The target is tRNA-specific adenosine deaminase from Eubacteriales.

Target sequence: MRHEDWMRHALDEAKQALILNEVPIGAVLVLKGRVLATAHNQKEHDQDPTAHAEILAIRRAAEAIGHWRLSDASLYVTLEPCPMCAGAIVQARIKHLVYGASDPKGGAVESVTKLLQNKLWNHKVEVTAGVLEEECAKLLKDFFRNKRV

Starting binder sequence: QLLSDEEAEKYLKKAIPYEIFVIRALEKGKYSKKERKEIKEAFKKASALFDKILKEAKNPDKILAKSAEEYRKMAQ

Predicted starting complex, target first:
Amino acid sequence: MRHEDWMRHALDEAKQALILNEVPIGAVLVLKGRVLATAHNQKEHDQDPTAHAEILAIRRAAEAIGHWRLSDASLYVTLEPCPMCAGAIVQARIKHLVYGASDPKGGAVESVTKLLQNKLWNHKVEVTAGVLEEECAKLLKDFFRNKRV
Amino acid sequence: QLLSDEEAEKYLKKAIPYEIFVIRALEKGKYSKKERKEIKEAFKKASALFDKILKEAKNPDKILAKSAEEYRKMAQ
Repeated sequence: MRHEDWMRHALDEAKQALILNEVPIGAVLVLKGRVLATAHNQKEHDQDPTAHAEILAIRRAAEAIGHWRLSDASLYVTLEPCPMCAGAIVQARIKHLVYGASDPKGGAVESVTKLLQNKLWNHKVEVTAGVLEEECAKLLKDFFRNKRV
Repeated sequence: QLLSDEEAEKYLKKAIPYEIFVIRALEKGKYSKKERKEIKEAFKKASALFDKILKEAKNPDKILAKSAEEYRKMAQ
């Protein structure tokens, strides 16, 4: 399985958020070649500060399979997870986090902090960064530029 | 006895509409007991088709590698 193919799927979700005038962040949760869930940021639509793409994807995947452990699943997200979402990824027992663009102001994987490297966590998450990074970053840059117009 | 790549790809293409149904239904966030049963049945059908590919395909990894693109194509 190629990470780029799944990240393109997450980018499609991000573009749906853009159409809805939400911050264009998308996520796809995959298990054994299957899409378990897709999501995009819905913070403004839902008036819910926790309605991040990662949180919605995790919740929808758990609902679909009927239990909370998403063991062996890979989460593809277009932007580096914040502290809340990094914690949720660990709680869901996700095996692999793959993200696109870095978030220097809020990213909790490599940027502001490195939450997933903490030895005190009871679950280890494999991390792959920078997949389709330029496309993921451009979508966000274009969104914030257009908000000033 | 093993499924050819062509036969296995047909099972993949049959599975993906069930996955799309489940994903879109769960995005709505609210559903009746009947709708929840339909979601569970669709998830089971997709799972059985993916399991068949995993167990019976000549080249299961090759077929499953097409999953992301087939999903994206059908979901548009």

All structures and binding effects described here are predicted by computation, and none is measured.

## Design 1: Phe50→Asn

Phe50→Asn in the binder, when compared with the starting design, produces much looser predicted binding. Phe50, in the second helix, rests against target Arg34, whereas the asparagine variant cannot be placed reliably on the target. A broad aromatic ring probably supports the long arginine side chain in a way that a small polar amide cannot.

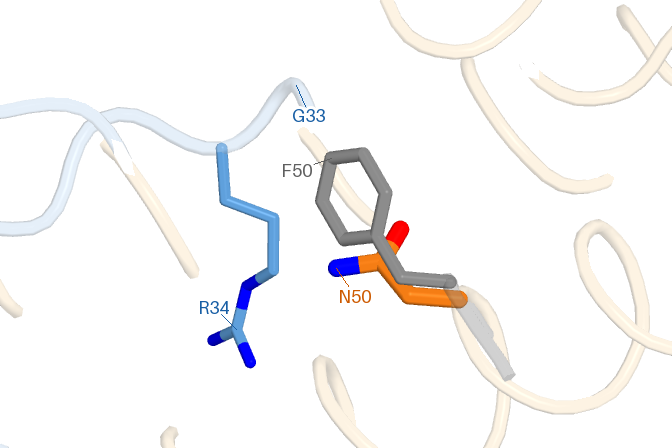
Phe50→Asn, overlaid on the earlier pose near target Gly33 and Arg34, with the old side chain gray, the new one orange and target residues blue. Dashes in these pictures mark polar contacts in a single prediction; some don't hold up in repeat predictions, and the text doesn't count them.

## Design 2: Arg72→Phe

Relative to the starting design, Arg72→Phe makes the modelled interaction neither appreciably stronger nor weaker. In the binder's third helix, Arg72 lies against target Arg8 and His9 and forms a salt bridge with Asp12. Phenylalanine instead meets target His9, Val28, Val35 and Thr38. Elsewhere, binder Ala68 gains target Met1, while binder Ile23 and Tyr71 lose target Thr38 and His9, respectively. New packing appears to offset the losses, and Arg72 is retained.

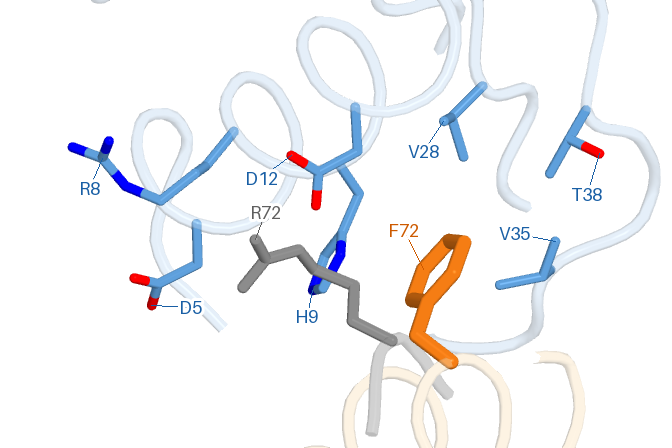
Arg72→Phe among target Arg8, His9, Asp12, Val28, Val35 and Thr38.

## Design 3: Glu19→Met + Ile23→Phe + Tyr71→Phe

For Glu19→Met + Ile23→Phe + Tyr71→Phe, the prediction is that binding deteriorates sharply. Originally, binder Glu19 pairs with target Arg34, binder Ile23 covers the target strand from Val35 to Thr38, and binder Tyr71 touches target His9 and Val35. The variant has no dependable bound arrangement, and the lost charge, added bulk and missing hydroxyl cannot be separated as causes.

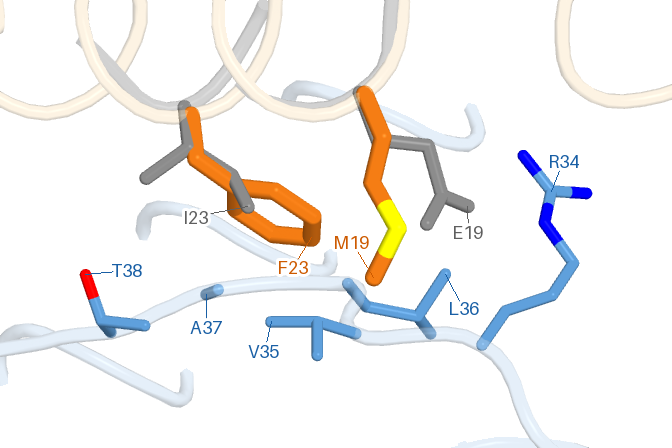
Ile23→Phe + Glu19→Met, overlaid on the earlier pose along target Arg34 to Thr38.

## Design 4: Leu64→Met

Compared with the starting design, Leu64→Met produces roughly equivalent predicted binding. Leu64, in the binder's third helix, only grazes target Met1, Lys32 and Gly33, while methionine settles against Gly33. Exchanging hydrophobic side chains at this edge seems to matter little, and leucine stays.

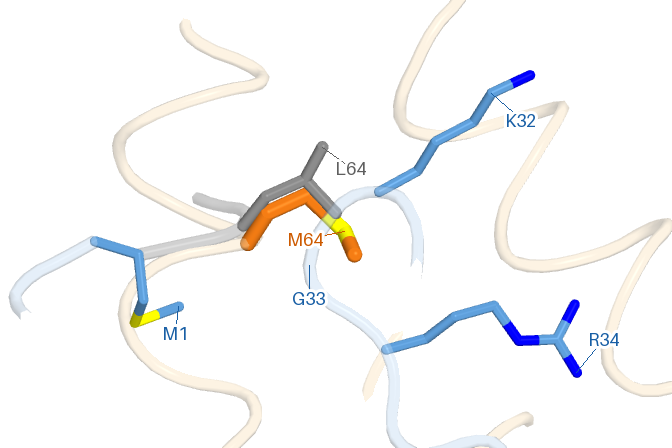
Leu64→Met near target Met1, Lys32, Gly33 and Arg34.

## Design 5: Arg72→Asn

Relative to the starting design, Arg72→Asn makes the computed interaction weaker. The binder gives up the arginine that reaches target Arg8, His9 and Asp12, and its placement becomes uncertain. Since phenylalanine is tolerated here, lost charge alone is an unlikely explanation. Asparagine may be too short to supply either the salt bridge or substitute packing.

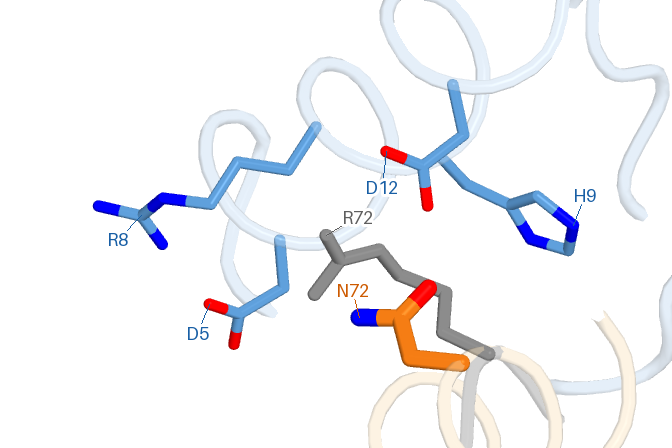
Arg72→Asn, overlaid on the earlier pose near target Arg8, His9 and Asp12.

## Design 6: Glu19→Ser + Leu26→Gln + Leu64→Asn

With Glu19→Ser + Leu26→Gln + Leu64→Asn, predicted binding deteriorates greatly. Leu26, in the binder's first helix, normally sits against Arg60, Glu63 and Ala64 of a target helix. The substitutions make this contact and the peripheral position 64 polar, and remove the acid facing target Arg34. No convincing complex emerges, and any of these changes could contribute.

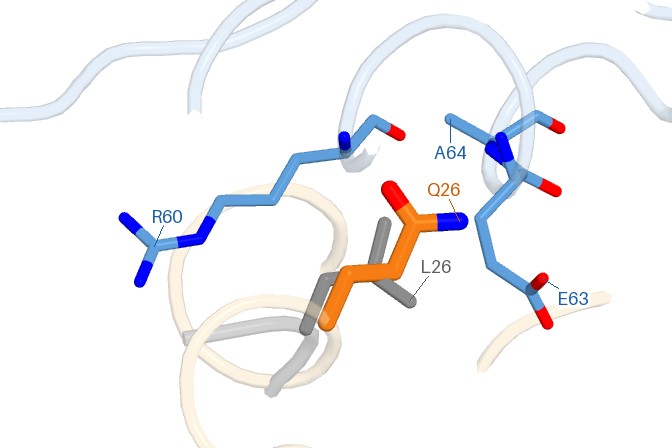
Leu26→Gln, overlaid on the earlier pose near target Arg60, Glu63 and Ala64.

## Design 7: Glu27→Lys

Glu27→Lys, when compared with the starting design, produces tighter predicted binding. Glu27, in the binder's first helix, hydrogen-bonds to target Thr38 and touches Arg60, but lies near the target's similarly charged Glu13. Lysine preserves the favorable contacts, adds packing against Thr38 and forms a salt bridge with Glu13. Turning repulsion into attraction plausibly explains the gain, and this becomes the best design so far.

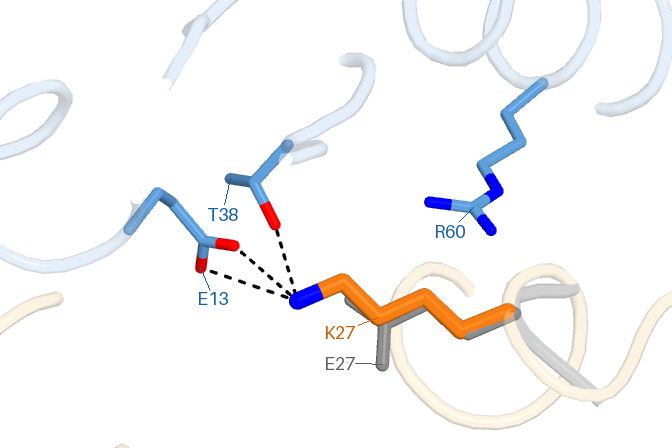
Glu27→Lys beside target Glu13, Thr38 and Arg60.

## Design 8: Ile23→Leu

Relative to the best design so far, Ile23→Leu makes the modelled interaction weaker. This first-helix binder residue keeps its contact with target Val35 but exchanges Thr38 for Ala37. The side chains are equal in size and similarly hydrophobic, so the branching of isoleucine probably fits the strand better.

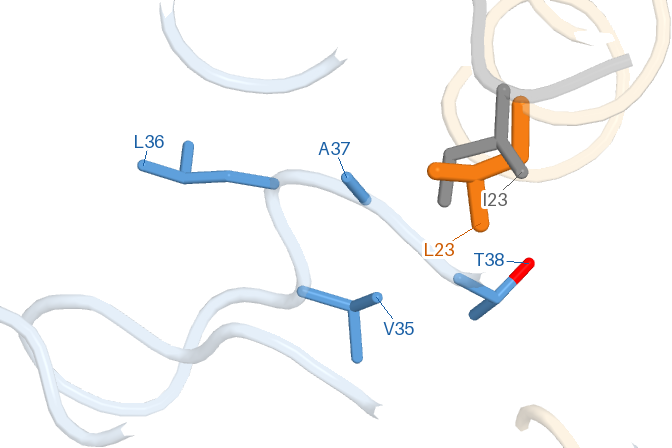
Ile23→Leu along target Val35 to Thr38.

## Design 9: Lys27→Ser

The expectation for Lys27→Ser is that binding deteriorates. The binder's lysine engages target Glu13, Thr38 and Arg60, whereas serine makes only a backbone hydrogen bond with Arg60. This suggests that the reach and positive charge of lysine contribute something beyond relieving repulsion.

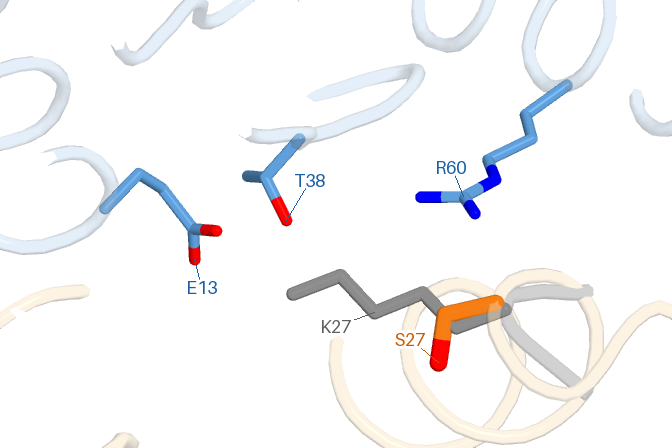
Lys27→Ser beside target Glu13, Thr38 and Arg60.

## Design 10: Tyr31→Phe + Ala65→Gly + Ala68→Met

Compared with the best design so far, Tyr31→Phe + Ala65→Gly + Ala68→Met produces looser computed binding. Binder loop residue 31 still touches target Glu63 but loses its hydrogen bond. In the third helix, residue 65 brushes target Met1 instead of Asp5, residue 68 shifts from target Asp5 and Trp6 to Trp6 and His9, and binder Ser67 loses Trp6. The missing hydroxyl, a more flexible helix or crowding could each be responsible.

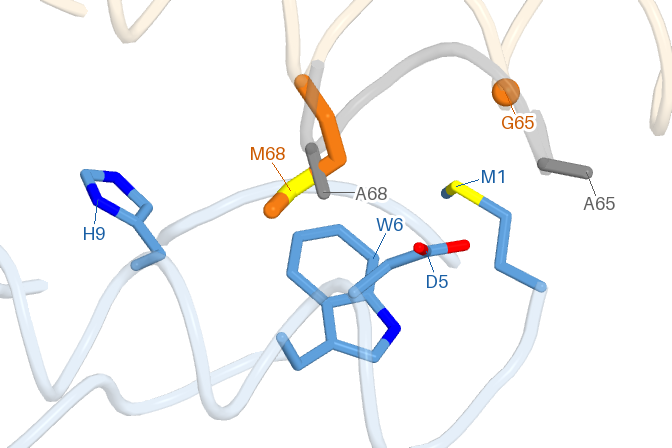
Ala68→Met + Ala65→Gly near target Met1, Asp5, Trp6 and His9.

## Design 11: Glu19→Gln + Ile23→His + Arg36→Tyr

Relative to the best design so far, Glu19→Gln + Ile23→His + Arg36→Tyr makes the predicted interaction far weaker. Binder Glu19 and second-helix Arg36 ordinarily form salt bridges with target Arg34 and Glu63, respectively. Both charges disappear, and a polar ring replaces the isoleucine facing target Val35 and Thr38. The binding geometry is unresolved, as is each substitution's share of the loss.

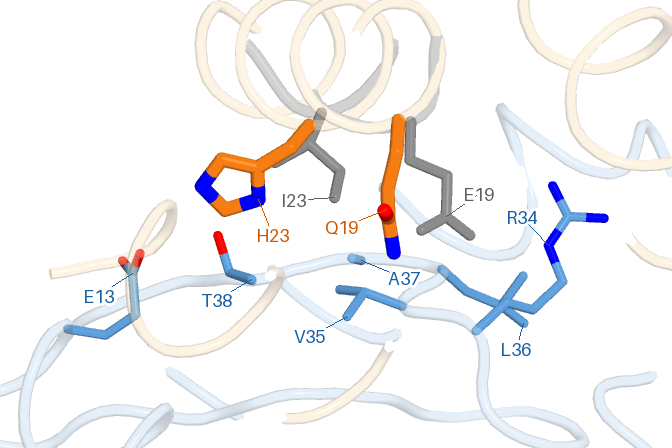
Glu19→Gln + Ile23→His, overlaid on the earlier pose near target Glu13 and Arg34 to Thr38.

## Design 12: Glu70→Leu

For Glu70→Leu, the prediction is that binding improves. Neither side chain at this third-helix position touches the target consistently. The neighboring binder Tyr71, however, gains packing against target Trp6 and Arg34 and a hydrogen bond to the Val35 backbone. The benefit thus appears indirect, perhaps through better seating of the tyrosine. Leu70 is carried forward with Lys27.

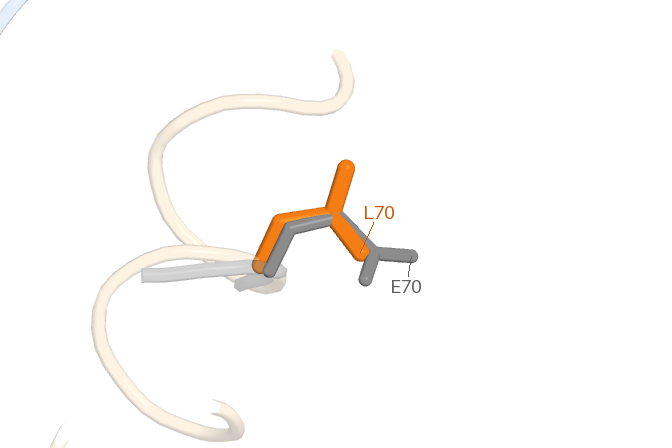
Glu70→Leu, with no target residue near enough to be drawn.

## Design 13: Phe43→Trp

Phe43→Trp, when compared with the best design so far, produces looser modelled binding. From the binder's second helix, either ring contacts target Arg34, Leu36, Ala64 and Ile65. The variant adds backbone hydrogen bonds between binder residue 43 and target Arg34, and between binder Glu19 and target Val35, but binder Tyr71 loses its newly acquired contacts. The larger ring may shift the binder at the tyrosine's expense.

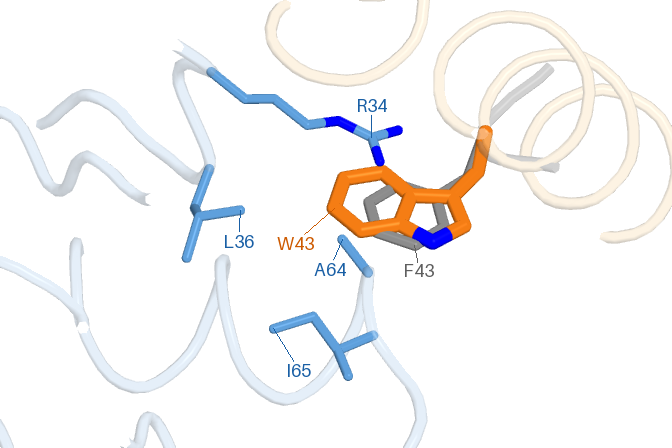
Phe43→Trp among target Arg34, Leu36, Ala64 and Ile65.

## Design 14: Ala65→Ile

Relative to the best design so far, Ala65→Ile makes the computed interaction weaker. Binder Ala65 scarcely reaches target Met1, while isoleucine presses against Met1 and Arg2. Binder Tyr71 again loses target Trp6, Arg34 and the bond to the Val35 backbone, suggesting that bulk at the rim disturbs more valuable contacts.

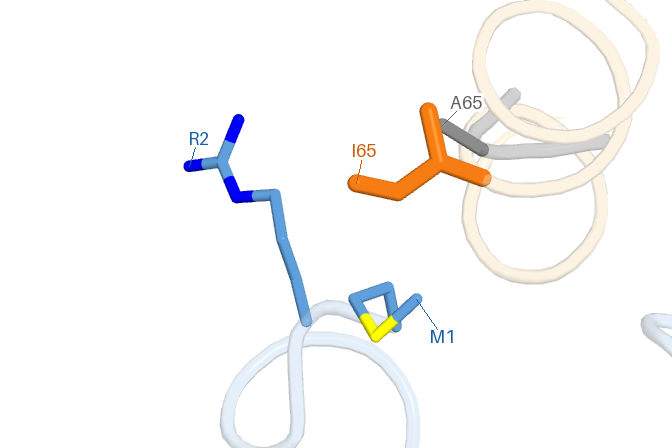
Ala65→Ile beside target Met1 and Arg2.

## Design 15: Ile23→Leu + Phe50→Tyr + Tyr71→Phe

With Ile23→Leu + Phe50→Tyr + Tyr71→Phe, predicted binding deteriorates severely. Binder residue 23 again trades target Thr38 for Ala37, and residue 50 stays against target Arg34. Lacking a hydroxyl, binder Phe71 cannot hydrogen-bond to the target backbone and touches only His9 and Val35; binder Ser67 also loses target Trp6. Leu23 is unfavorable on its own, and Phe71 plausibly adds to the cost, although its effect is not isolated.

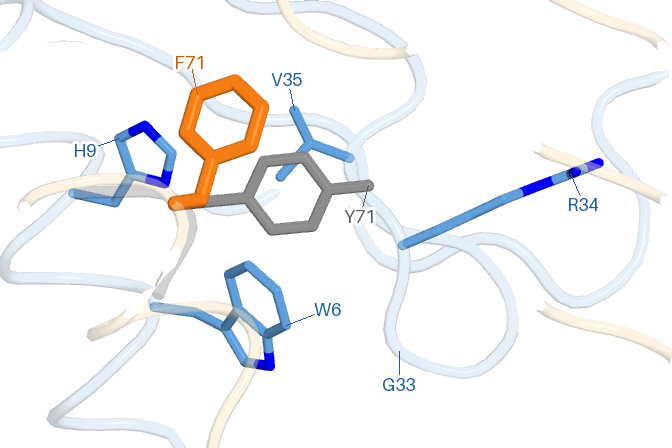
Tyr71→Phe among target Trp6, His9, Arg34 and Val35.

## Design 16: Glu19→Leu

Compared with the best design so far, Glu19→Leu produces much looser predicted binding. Leucine cannot maintain the salt bridge from the binder's first helix to target Arg34, and the variant finds no well-defined position on the target. As a lone substitution, it supports the inference that this arginine needs an acidic partner.

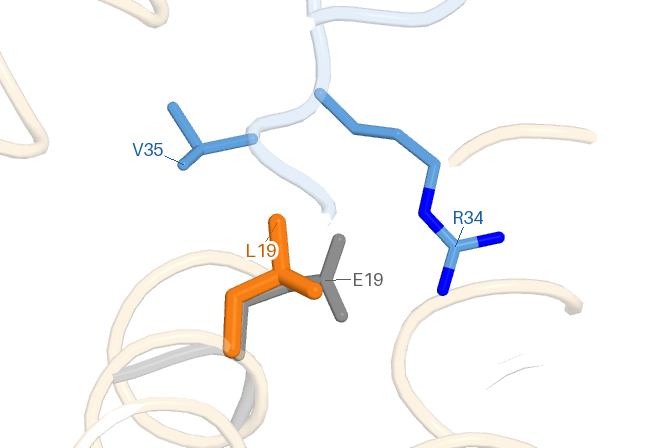
Glu19→Leu, overlaid on the earlier pose near target Arg34 and Val35.

## Design 17: Leu26→Phe + Lys27→Gln + Ser67→Ile

Relative to the best design so far, Leu26→Phe + Lys27→Gln + Ser67→Ile makes the modelled interaction far weaker. The substitutions enlarge the residue facing target Arg60, Glu63 and Ala64, neutralize the partner of target Glu13, and remove the serine that touches target Trp6 and hydrogen-bonds to the Gly33 backbone. The resulting complex is too uncertain to show which matters most.

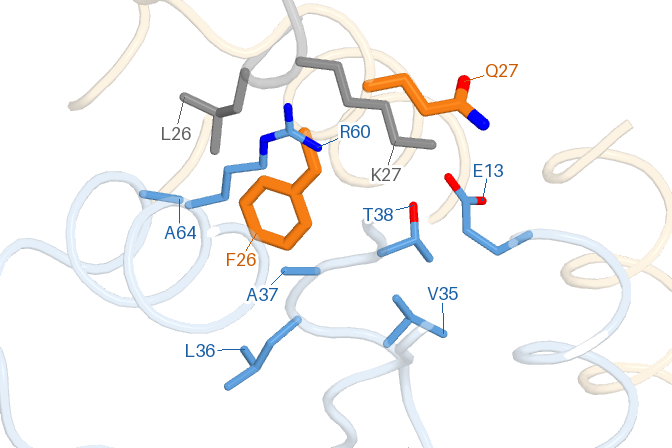
Leu26→Phe + Lys27→Gln near target Glu13, Thr38, Arg60 and Ala64.

## Design 18: Ala65→Glu

The expectation for Ala65→Glu is that binding deteriorates. The alanine's marginal contact with target Met1 gives way to no lasting contact. Binder Glu19 gains a hydrogen bond to the target's Val35 backbone, but binder Tyr71 loses its own, along with packing against target Trp6 and Arg34. The resemblance to isoleucine at this position points to size more than charge.

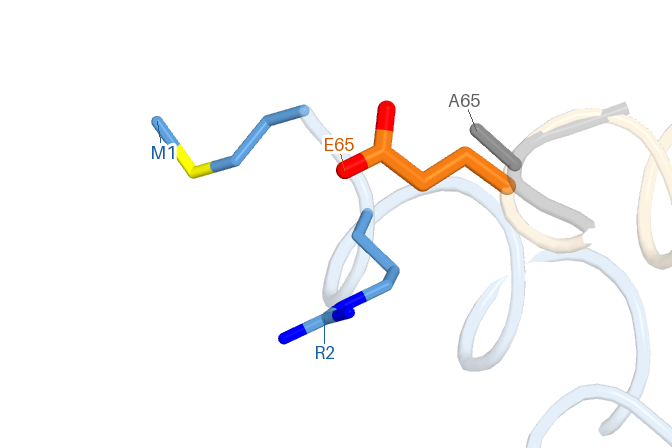
Ala65→Glu beside target Met1 and Arg2.

## Design 19: Glu19→Asp + Ile20→Met + Tyr31→Lys

Glu19→Asp + Ile20→Met + Tyr31→Lys, when compared with the best design so far, produces much tighter predicted binding. Binder Asp19 keeps the salt bridge with target Arg34 and also nestles against it, while residue 20 makes no persistent target contact before or after. Binder Lys31 replaces the tyrosine's hydrogen bond and packing with a salt bridge to target Glu63. Binder Phe43 gains a backbone hydrogen bond with target Arg34, although binder Ser67 and Tyr71 lose target Trp6 and His9, respectively. Better charge pairing is a plausible cause, but no substitution can be credited individually. All three are kept.

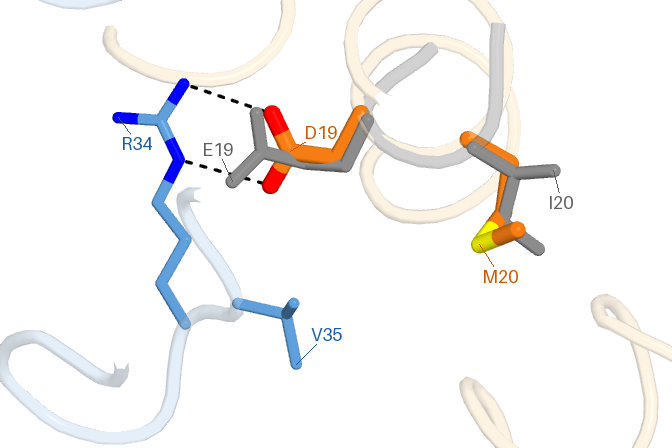
Glu19→Asp + Ile20→Met near target Arg34 and Val35.

## What the predictions favor

Design 19 is the best overall, with predicted binding far stronger than at the start. It carries Glu19→Asp + Ile20→Met + Glu27→Lys + Tyr31→Lys + Glu70→Leu.

Final binder sequence: QLLSDEEAEKYLKKAIPYDMFVIRALKKGKKSKKERKEIKEAFKKASALFDKILKEAKNPDKILAKSAELYRKMAQ

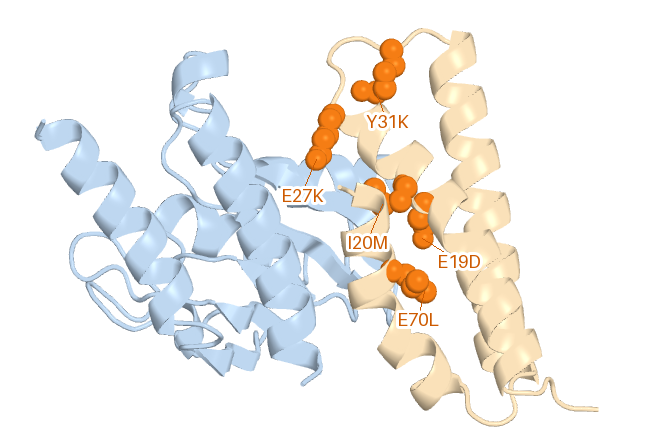
The final complex, with the target pale blue, the binder pale orange and side chains that differ from the start as orange spheres.

The predictions favor a binder that surrounds target Arg34 with an acid at position 19, phenylalanines at 43 and 50, and a hydrogen bond from Ser47. Around this center, they favor lysine at 27 opposite target Glu13 and, on evidence from a combined change, lysine at 31 opposite target Glu63. Binder Ile23 and Leu26 supply aliphatic packing against the target's strand and helix. Binder Tyr71, apparently helped by Leu70, offers a ring to target Trp6 and a hydrogen bond to the Val35 backbone, while position 72 accepts a large side chain, either arginine or phenylalanine.

The predictions argue against removing the binder's charge at 19 or 27, placing a short amide at 50 or 72, altering the branching at 23, or enlarging Phe43 or Ala65. An added contact appears to be a poor exchange when it unseats Tyr71.